# Reading an antibody interface with an acetyltransferase

The target is an acetyltransferase, possibly just one domain of it. Its binding site combines hydrophobic strand residues with charged side chains and neighboring loops.

Target sequence: MSTVEPNVILRGGPSTYLSEEQRICHVERLDEKLKLPRGDRYEHFEPTAESEVHEGVALRVFTWTGATQFAE

Starting antibody Fv: VH: QVQLVQSGAEVKKPGASVKVSCKASGYISTLIYSHWVRQAPGQGLEWMGRIYPGDGSTKYAPRLQDRVTMTRDTSTSTVYMELSSLRSEDTAVYYCARNLGVDDPSIDVWGQGTTVTVSS VL: DVVMTQSPLSLPVTLGQPASISCKSSQSLQDSDGDNYLNWFQQRPGQSPRRLIYKASRRDSGVPDRFSGSGSGTDFTLKISRVEAEDVGVYYCMQNYGRTPTFGQGTRLEIK

A model of the two together, with the target as the first chain:
Amino acid sequence: MSTVEPNVILRGGPSTYLSEEQRICHVERLDEKLKLPRGDRYEHFEPTAESEVHEGVALRVFTWTGATQFAE
Amino acid sequence: QVQLVQSGAEVKKPGASVKVSCKASGYISTLIYSHWVRQAPGQGLEWMGRIYPGDGSTKYAPRLQDRVTMTRDTSTSTVYMELSSLRSEDTAVYYCARNLGVDDPSIDVWGQGTTVTVSS
Amino acid sequence: DVVMTQSPLSLPVTLGQPASISCKSSQSLQDSDGDNYLNWFQQRPGQSPRRLIYKASRRDSGVPDRFSGSGSGTDFTLKISRVEAEDVGVYYCMQNYGRTPTFGQGTRLEIK
Repeated sequence: MSTVEPNVILRGGPSTYLSEEQRICHVERLDEKLKLPRGDRYEHFEPTAESEVHEGVALRVFTWTGATQFAE
Repeated sequence: QVQLVQSGAEVKKPGASVKVSCKASGYISTLIYSHWVRQAPGQGLEWMGRIYPGDGSTKYAPRLQDRVTMTRDTSTSTVYMELSSLRSEDTAVYYCARNLGVDDPSIDVWGQGTTVTVSS
Repeated sequence: DVVMTQSPLSLPVTLGQPASISCKSSQSLQDSDGDNYLNWFQQRPGQSPRRLIYKASRRDSGVPDRFSGSGSGTDFTLKISRVEAEDVGVYYCMQNYGRTPTFGQGTRLEIK
């Protein structure tokens, strides 16, 4: 059973869509692009080599690269 | 580890409503959807809808949208599904389900199921 | 809604022999990155469903390697290389690419 603890922080993108709480999350595949469904779009985040420490926890940085619409 | 624990079995009469709860333990991201899926005796799986616990927004299966309501209580990590105007055809096991990571929107953690029996 | 069609609906198999289940979708489940949003679930008698495969071919943790998924676009296959008695149950495909997830009708696997 996989551990489900925060391991990623999301950076960049429209600030009005993601709170600080929402930017800290769990990602199963740290080496793949994240396609996050939000509203009527997918927000895209790419993994980077950077990490940040938040309250003693190392979080891999994923950076926003754009958005696409939902498939029908 | 994430576990989903559902409320106990219900016996209802036609025309009544039922409200099933699903409490999550372990890490809960506000970016993770909760789904409800039901299964009538001897039948396949039917997706009923989903709720986004972060803001409470919902999407329901068109067949059920006028009878189903999903809500959440973020302070207790609990989501609810309420089905009104019950019919005998609503007799089923009701499952809640969630994904583990935000990068995998699929369903991979299931509750134990809640049997709802609708009988006259 | 995306319609998911499974075949066969009933699959009697001799112990130790391979099994293959087909799932076809009414529209492509592949995104521009090449990911296919197709899942396989196993439901043993009296149990909750259990995910076996996600993104068409990725085996979940703890799933025996005799289970494999393949396919892309609209045509997908679940294979069991050597069926064991514990594999008895109903198998469902599910898509989660469209706005509304949908399941196939299920394939009942039985030992003959």

Numbering runs sequentially along each chain, not by an antibody scheme. Antibody residues are marked heavy or light, and unmarked residues are the target's. Initially, CDR-H3 lies along C25 to R29, while CDR-L1 aspartates pair with K33 and K35.

Every structure is predicted, and every effect comes from a computed assessment of the interface, not a measurement. Each mutant is compared with the parent sequence, the best design so far.

## Heavy Y33->D + heavy G54->Y

Heavy Y33 rests on P37, while heavy G54 in CDR-H2 has no steady partner. What happens when one loses a ring and the other gains one?

Result: Predicted binding is improved, and this becomes the parent sequence. Heavy D33 makes no steady contact, but heavy Y54 lies against Y17, L18 and Q22 and hydrogen-bonds to the Y17 backbone. That added surface probably outweighs the loss.

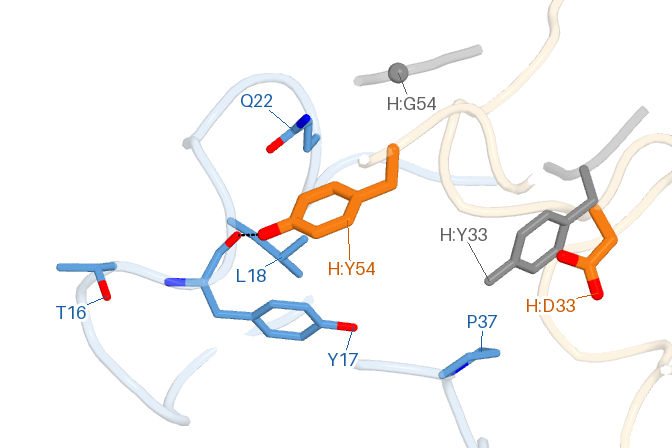
Heavy G54->Y + heavy Y33->D near Y17, L18, Q22 and P37, with old side chains gray, new ones orange and target residues blue. The close-ups each come from a single predicted structure, whose polar contacts are dashed; only those that persist from model to model count as bonds in the text.

## Heavy Y54->G + heavy L100->F

Heavy Y54 covers Y17, L18 and Q22, and heavy L100 in CDR-H3 touches V4. How does shifting bulk between these loops fare?

Result: The mutant ranks worse. The antibody shifts, heavy G54 only grazes Q22, and heavy F100 still meets just V4, apparently offering no compensation.

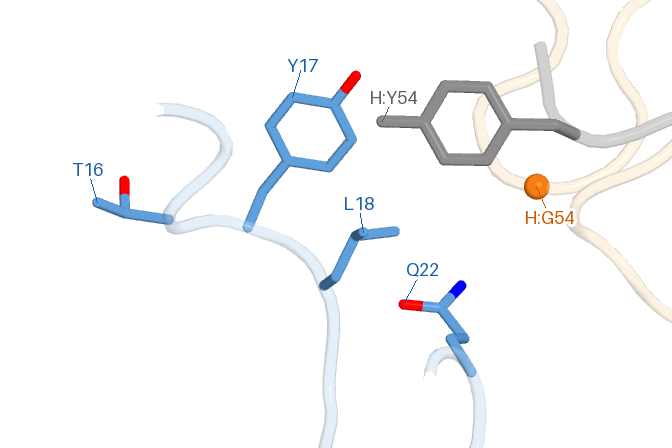
Heavy Y54->G beside Y17, L18 and Q22.

## Heavy I28->T + light R99->I

Heavy I28 has no steady contact, while light R99 in CDR-L3 leans on P37 and Y42. What do two branched replacements do?

Result: Predicted binding is reduced. Heavy T28 stays unengaged, and light I99 meets F70 instead, perhaps lacking arginine's reach.

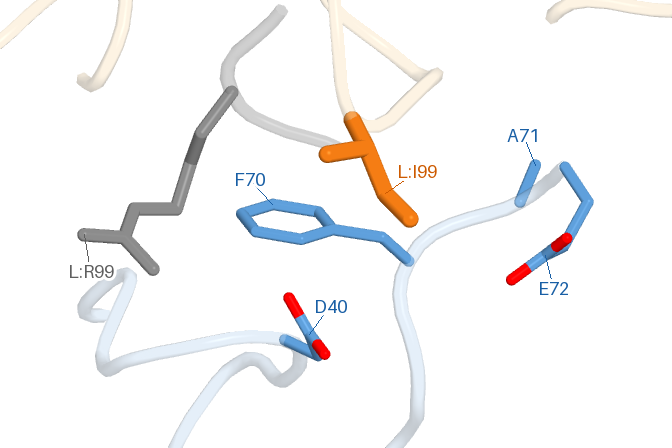
Light R99->I near F70, with the parent overlaid on the new pose.

## Heavy Y52->I + light S61->L

Heavy Y52 in CDR-H2 touches P37 and hydrogen-bonds to its backbone, while light S61 in CDR-L2 is free. Do aliphatic side chains suit them?

Result: The pair is predicted to be damaging. Neither new residue engages the target. Isoleucine cannot make tyrosine's side-chain hydrogen bond, but the contacts do not establish the cause.

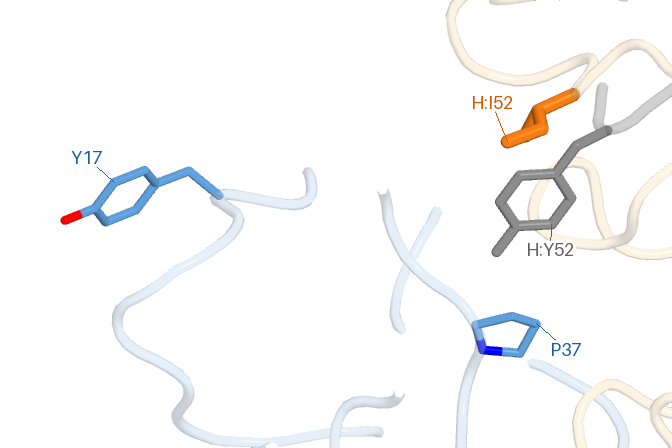
Heavy Y52->I near Y17 and P37.

## Heavy S29->L + light S61->K

Heavy S29 in CDR-H1 brushes C25, and light S61 has no partner. What comes of lengthening both?

Result: The mutant comes out behind in the prediction. Light K61 forms a salt bridge with E28, but heavy L29 finds nothing and heavy Y27 leaves P6 and H26, suggesting a disturbed CDR-H1.

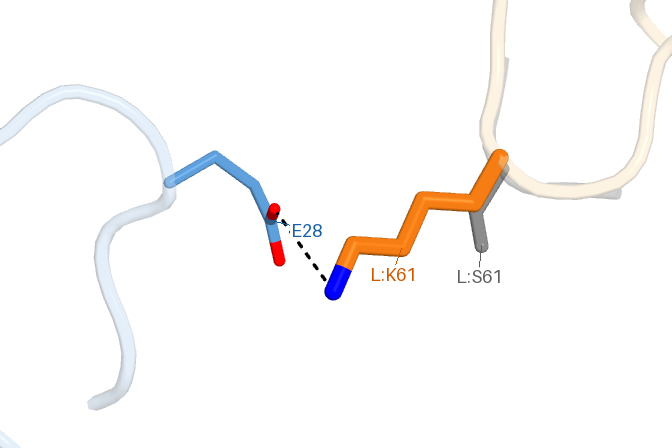
Light S61->K near E28, with the parent overlaid.

## Heavy S29->K + heavy L100->E

These residues graze C25 and rest on V4, respectively. How does charge fare here?

Result: A weaker binder is expected. Neither charge finds a steady partner, and the pose moves. Glutamate is probably a poor match for hydrophobic V4.

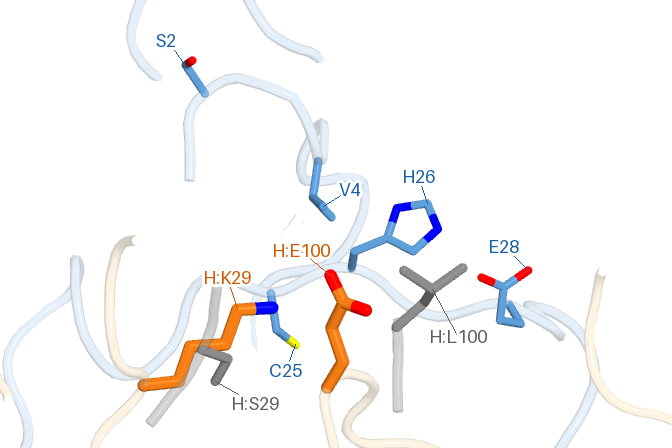
Heavy L100->E + heavy S29->K near V4, C25 and E28.

## Heavy L100->Y + light R99->I

Heavy L100 meets V4, and light R99 meets P37 and Y42. What if the first grows and the second shrinks?

Result: This mutant ranks worse. Heavy Y100 reaches both V4 and E28, while light I99 settles on F70. Losing the arginine contacts may outweigh those gains.

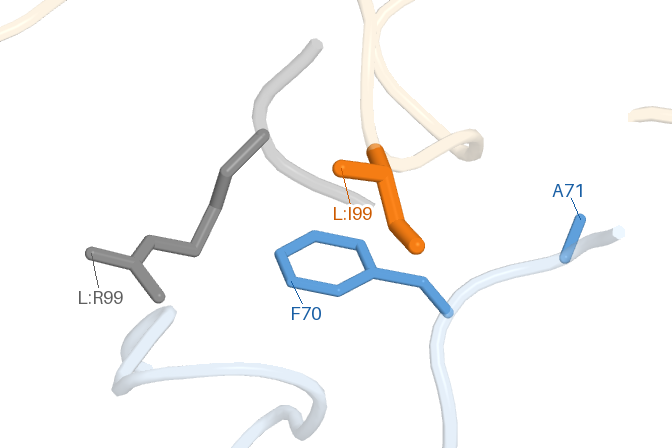
Light R99->I near F70 and A71, with the parent overlaid.

## Heavy Y52->V + light R99->Y

Both original residues touch P37, and light R99 also reaches Y42. What follows from moving tyrosine between chains?

Result: Predicted binding is reduced. Heavy V52 merely skims R38, and light Y99 lies on D40 and F70. Both leave P37, which may contribute.

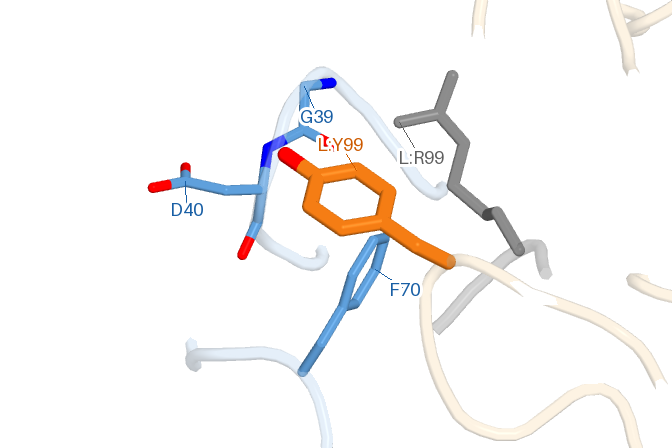
Light R99->Y near D40 and F70, with the parent overlaid.

## Heavy V102->K + light D33->E

Heavy V102 in CDR-H3 nestles among C25, L34 and L36, its backbone bonded to that of H26. Light D33 pairs with K33 and K35. How do longer, charged side chains fare?

Result: They are predicted to be severely damaging. No reliable pose emerges, so new contacts are unknown. Lysine in a hydrophobic patch seems a likelier cause than the conservative acid swap.

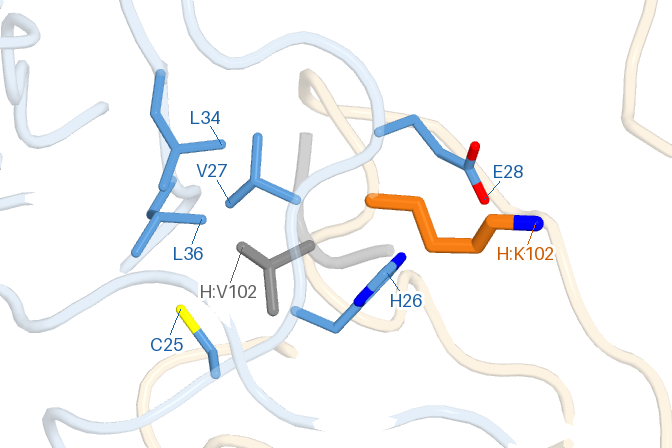
Heavy V102->K with C25, H26, L34 and L36.

## Light Y37->F + light R99->G

Light Y37 in CDR-L1 brushes K35, and light R99 contacts P37 and Y42. What does trimming both do?

Result: The mutant falls behind in the prediction. Light F37 gains Y42, but light G99 hardly reaches F70. Glycine gives up packing and may loosen CDR-L3.

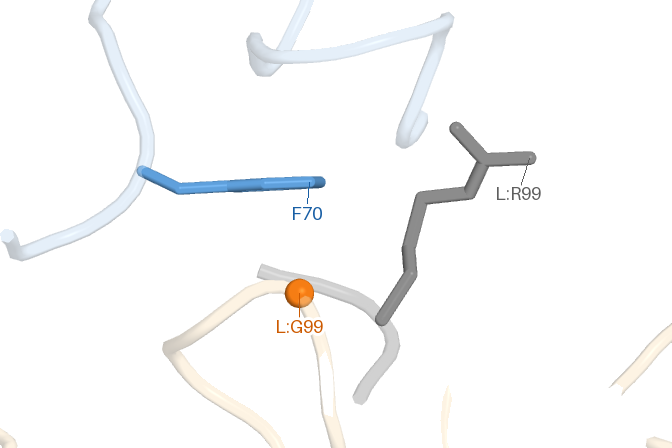
Light R99->G near F70, with the parent overlaid.

## Heavy Y52->L + light S61->I

Heavy Y52 holds P37, and light S61 is unengaged. How does this arrangement of leucine and isoleucine compare?

Result: It is predicted to be tolerated, ranking about the same, and the parent sequence stays. Neither replacement makes steady contact, so the P37 hydrogen bond appears dispensable. The contacts do not explain why the reverse arrangement fares worse.

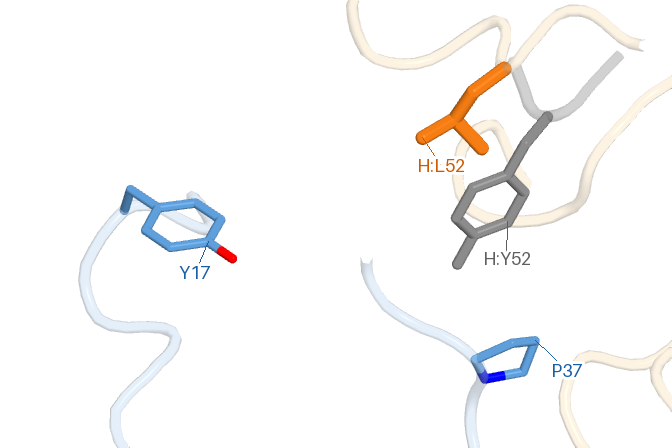
Heavy Y52->L near Y17 and P37.

## Heavy R50->M + light Y37->F

Heavy R50 in CDR-H2 has no steady target contact, and light Y37 skims K35. What if both become less polar?

Result: The mutant is expected to be a weaker binder. Heavy M50 stays unengaged and light F37 meets Y42, while heavy Y27 loses P6 and C25. The effect may be indirect.

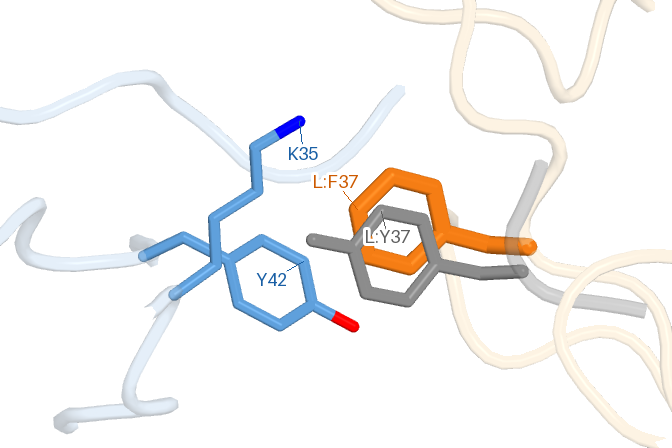
Light Y37->F near K35 and Y42, with the parent overlaid.

## Heavy V102->F + light R58->D

Heavy V102 sits against C25, L34 and L36. Light R58 in CDR-L2 pairs with E32 but lies near positive R29. What do a ring and a charge reversal bring?

Result: The mutant ranks far worse. Light D58 trades E32 for a salt bridge with R29, and the pose changes. Heavy F102 keeps C25 and L36 but loses L34 and the H26 backbone bond, suggesting it is too bulky.

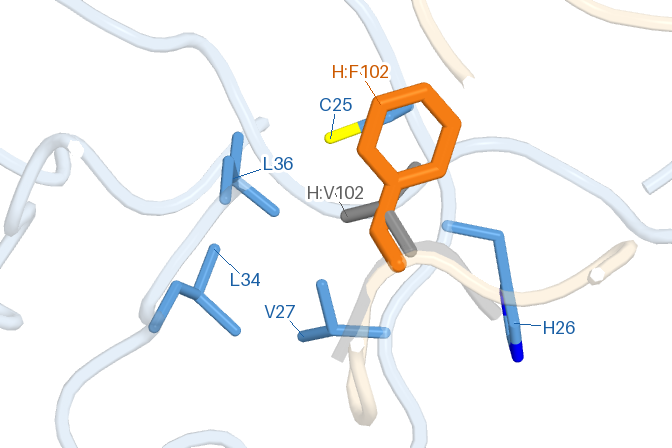
Heavy V102->F with C25, H26, L34 and L36.

## Heavy L31->W + light R99->I

Heavy L31 in CDR-H1 touches L18, and light R99 touches P37 and Y42. How does tryptophan fare alongside isoleucine?

Result: Predicted binding is reduced. Heavy W31 spreads over L10, L18, Q22 and L36 and bonds to the Q22 backbone, while light I99 meets E72. The antibody shifts and heavy Y54 loses its Y17 bond, so local gains may cost contacts elsewhere.

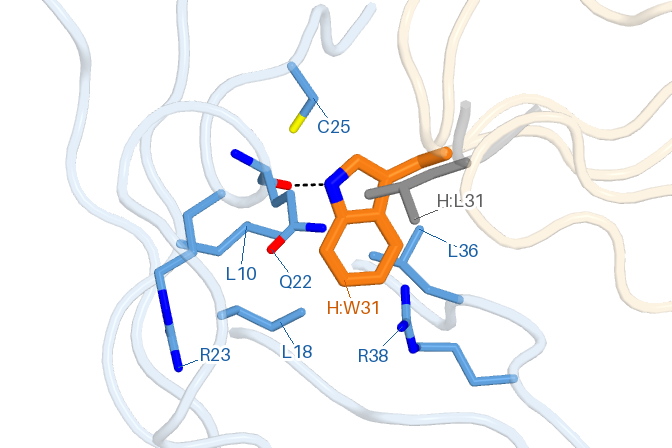
Heavy L31->W among L10, L18, Q22 and L36.

## Heavy Y54->N + light R99->I

Heavy Y54 covers Y17, L18 and Q22, while light R99 rests on P37 and Y42. What happens with smaller side chains?

Result: The pair is predicted to be damaging. In a shifted pose, light I99 gains F70 and a backbone bond with A71. Heavy N54 only brushes its patch, probably lacking the ring's breadth.

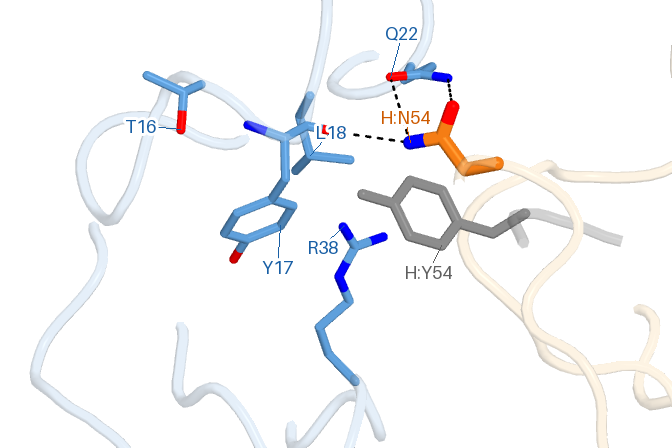
Heavy Y54->N near Y17, L18, Q22 and R38.

## Light G98->V + light R99->L

Light G98 grazes Y42, and light R99 lies on P37 and Y42. Does a more hydrophobic CDR-L3 suit this surface?

Result: It ranks worse. Light V98 meets A71 and light L99 meets F70, contacts that apparently do not replace those lost.

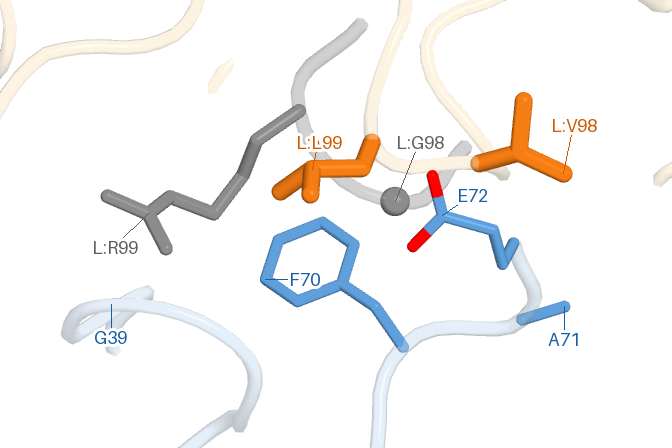
Light R99->L + light G98->V near F70 and A71, with the parent overlaid.

## Heavy G101->T + heavy P105->N

In CDR-H3, heavy G101 skims H26 and E28, and heavy P105 has no steady partner. What do small polar replacements do?

Result: Predicted binding is greatly improved, and this becomes the parent sequence. Heavy T101 presses against H26 and E28, heavy N105 reaches P37, and light Y37 and light Y97 gain Y42. Replacing glycine and proline may reshape the loop for a closer fit, though neither can be credited alone.

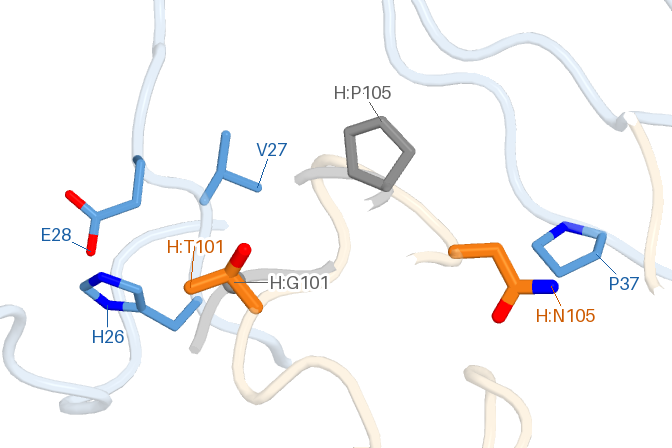
Heavy G101->T + heavy P105->N near H26, E28 and P37.

## Heavy D103->I + light R99->I

Heavy D103 in CDR-H3 touches V27 and E28 and hydrogen-bonds to the E28 and R29 backbone. Light R99 now contacts P37, F70 and the G39 backbone. What does isoleucine do at both?

Result: The mutant comes out far behind in the prediction. The pose shifts, and heavy I103 only grazes L34 and K35, while light I99 keeps F70 and bonds backbone to backbone with A71. Losing aspartate's hydrogen bonds probably removes an anchor.

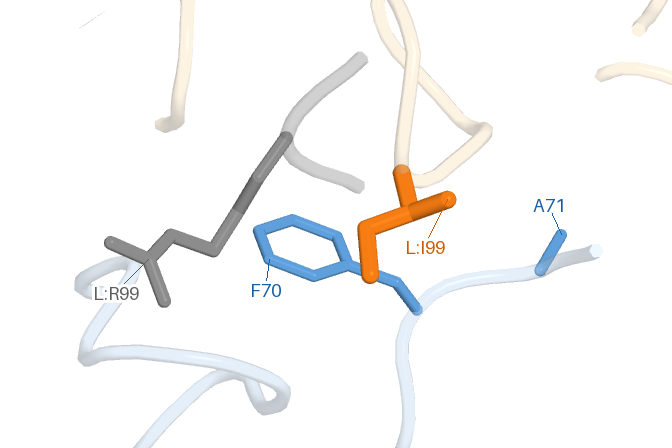
Light R99->I near F70 and A71, with the parent overlaid.

## What the target asks of a binder

The best design carries heavy Y33->D + heavy G54->Y + heavy G101->T + heavy P105->N and is expected to be a far stronger binder than the start.

Final sequence: VH: QVQLVQSGAEVKKPGASVKVSCKASGYISTLIDSHWVRQAPGQGLEWMGRIYPYDGSTKYAPRLQDRVTMTRDTSTSTVYMELSSLRSEDTAVYYCARNLTVDDNSIDVWGQGTTVTVSS VL: DVVMTQSPLSLPVTLGQPASISCKSSQSLQDSDGDNYLNWFQQRPGQSPRRLIYKASRRDSGVPDRFSGSGSGTDFTLKISRVEAEDVGVYYCMQNYGRTPTFGQGTRLEIK

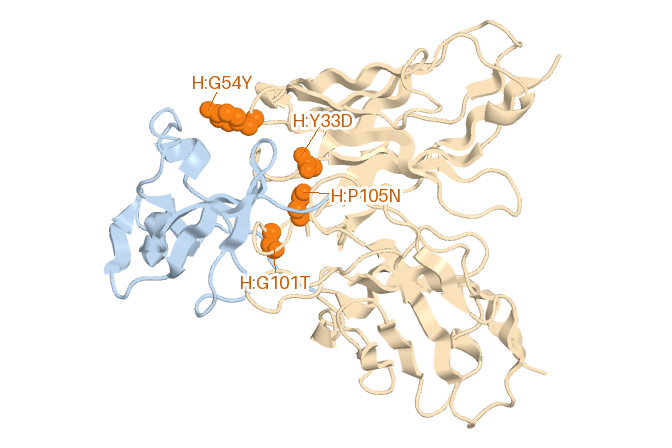
The final complex, with the target pale blue, the antibody pale orange and replaced side chains as orange spheres.

The predictions favor a CDR-H3 fitted closely along C25 to R29, with compact, hydrophobic heavy V102, hydrogen-bonding heavy D103, and the small polar pair heavy T101 and heavy N105. They also favor aromatic heavy Y54 against L18 and Q22, and long light R99 reaching P37, G39 and F70. The best design retains acidic light D31, light D33 and light D35 around K35, with light-chain tyrosines against Y42.

Because replacements come in pairs, individual preferences remain inferences. The predictions argue against charge or bulk at heavy 102, a hydrophobic residue at heavy 103, shrinking heavy Y54, and replacing heavy L100 or light R99. They favor adding contacts while the existing anchors stay in place.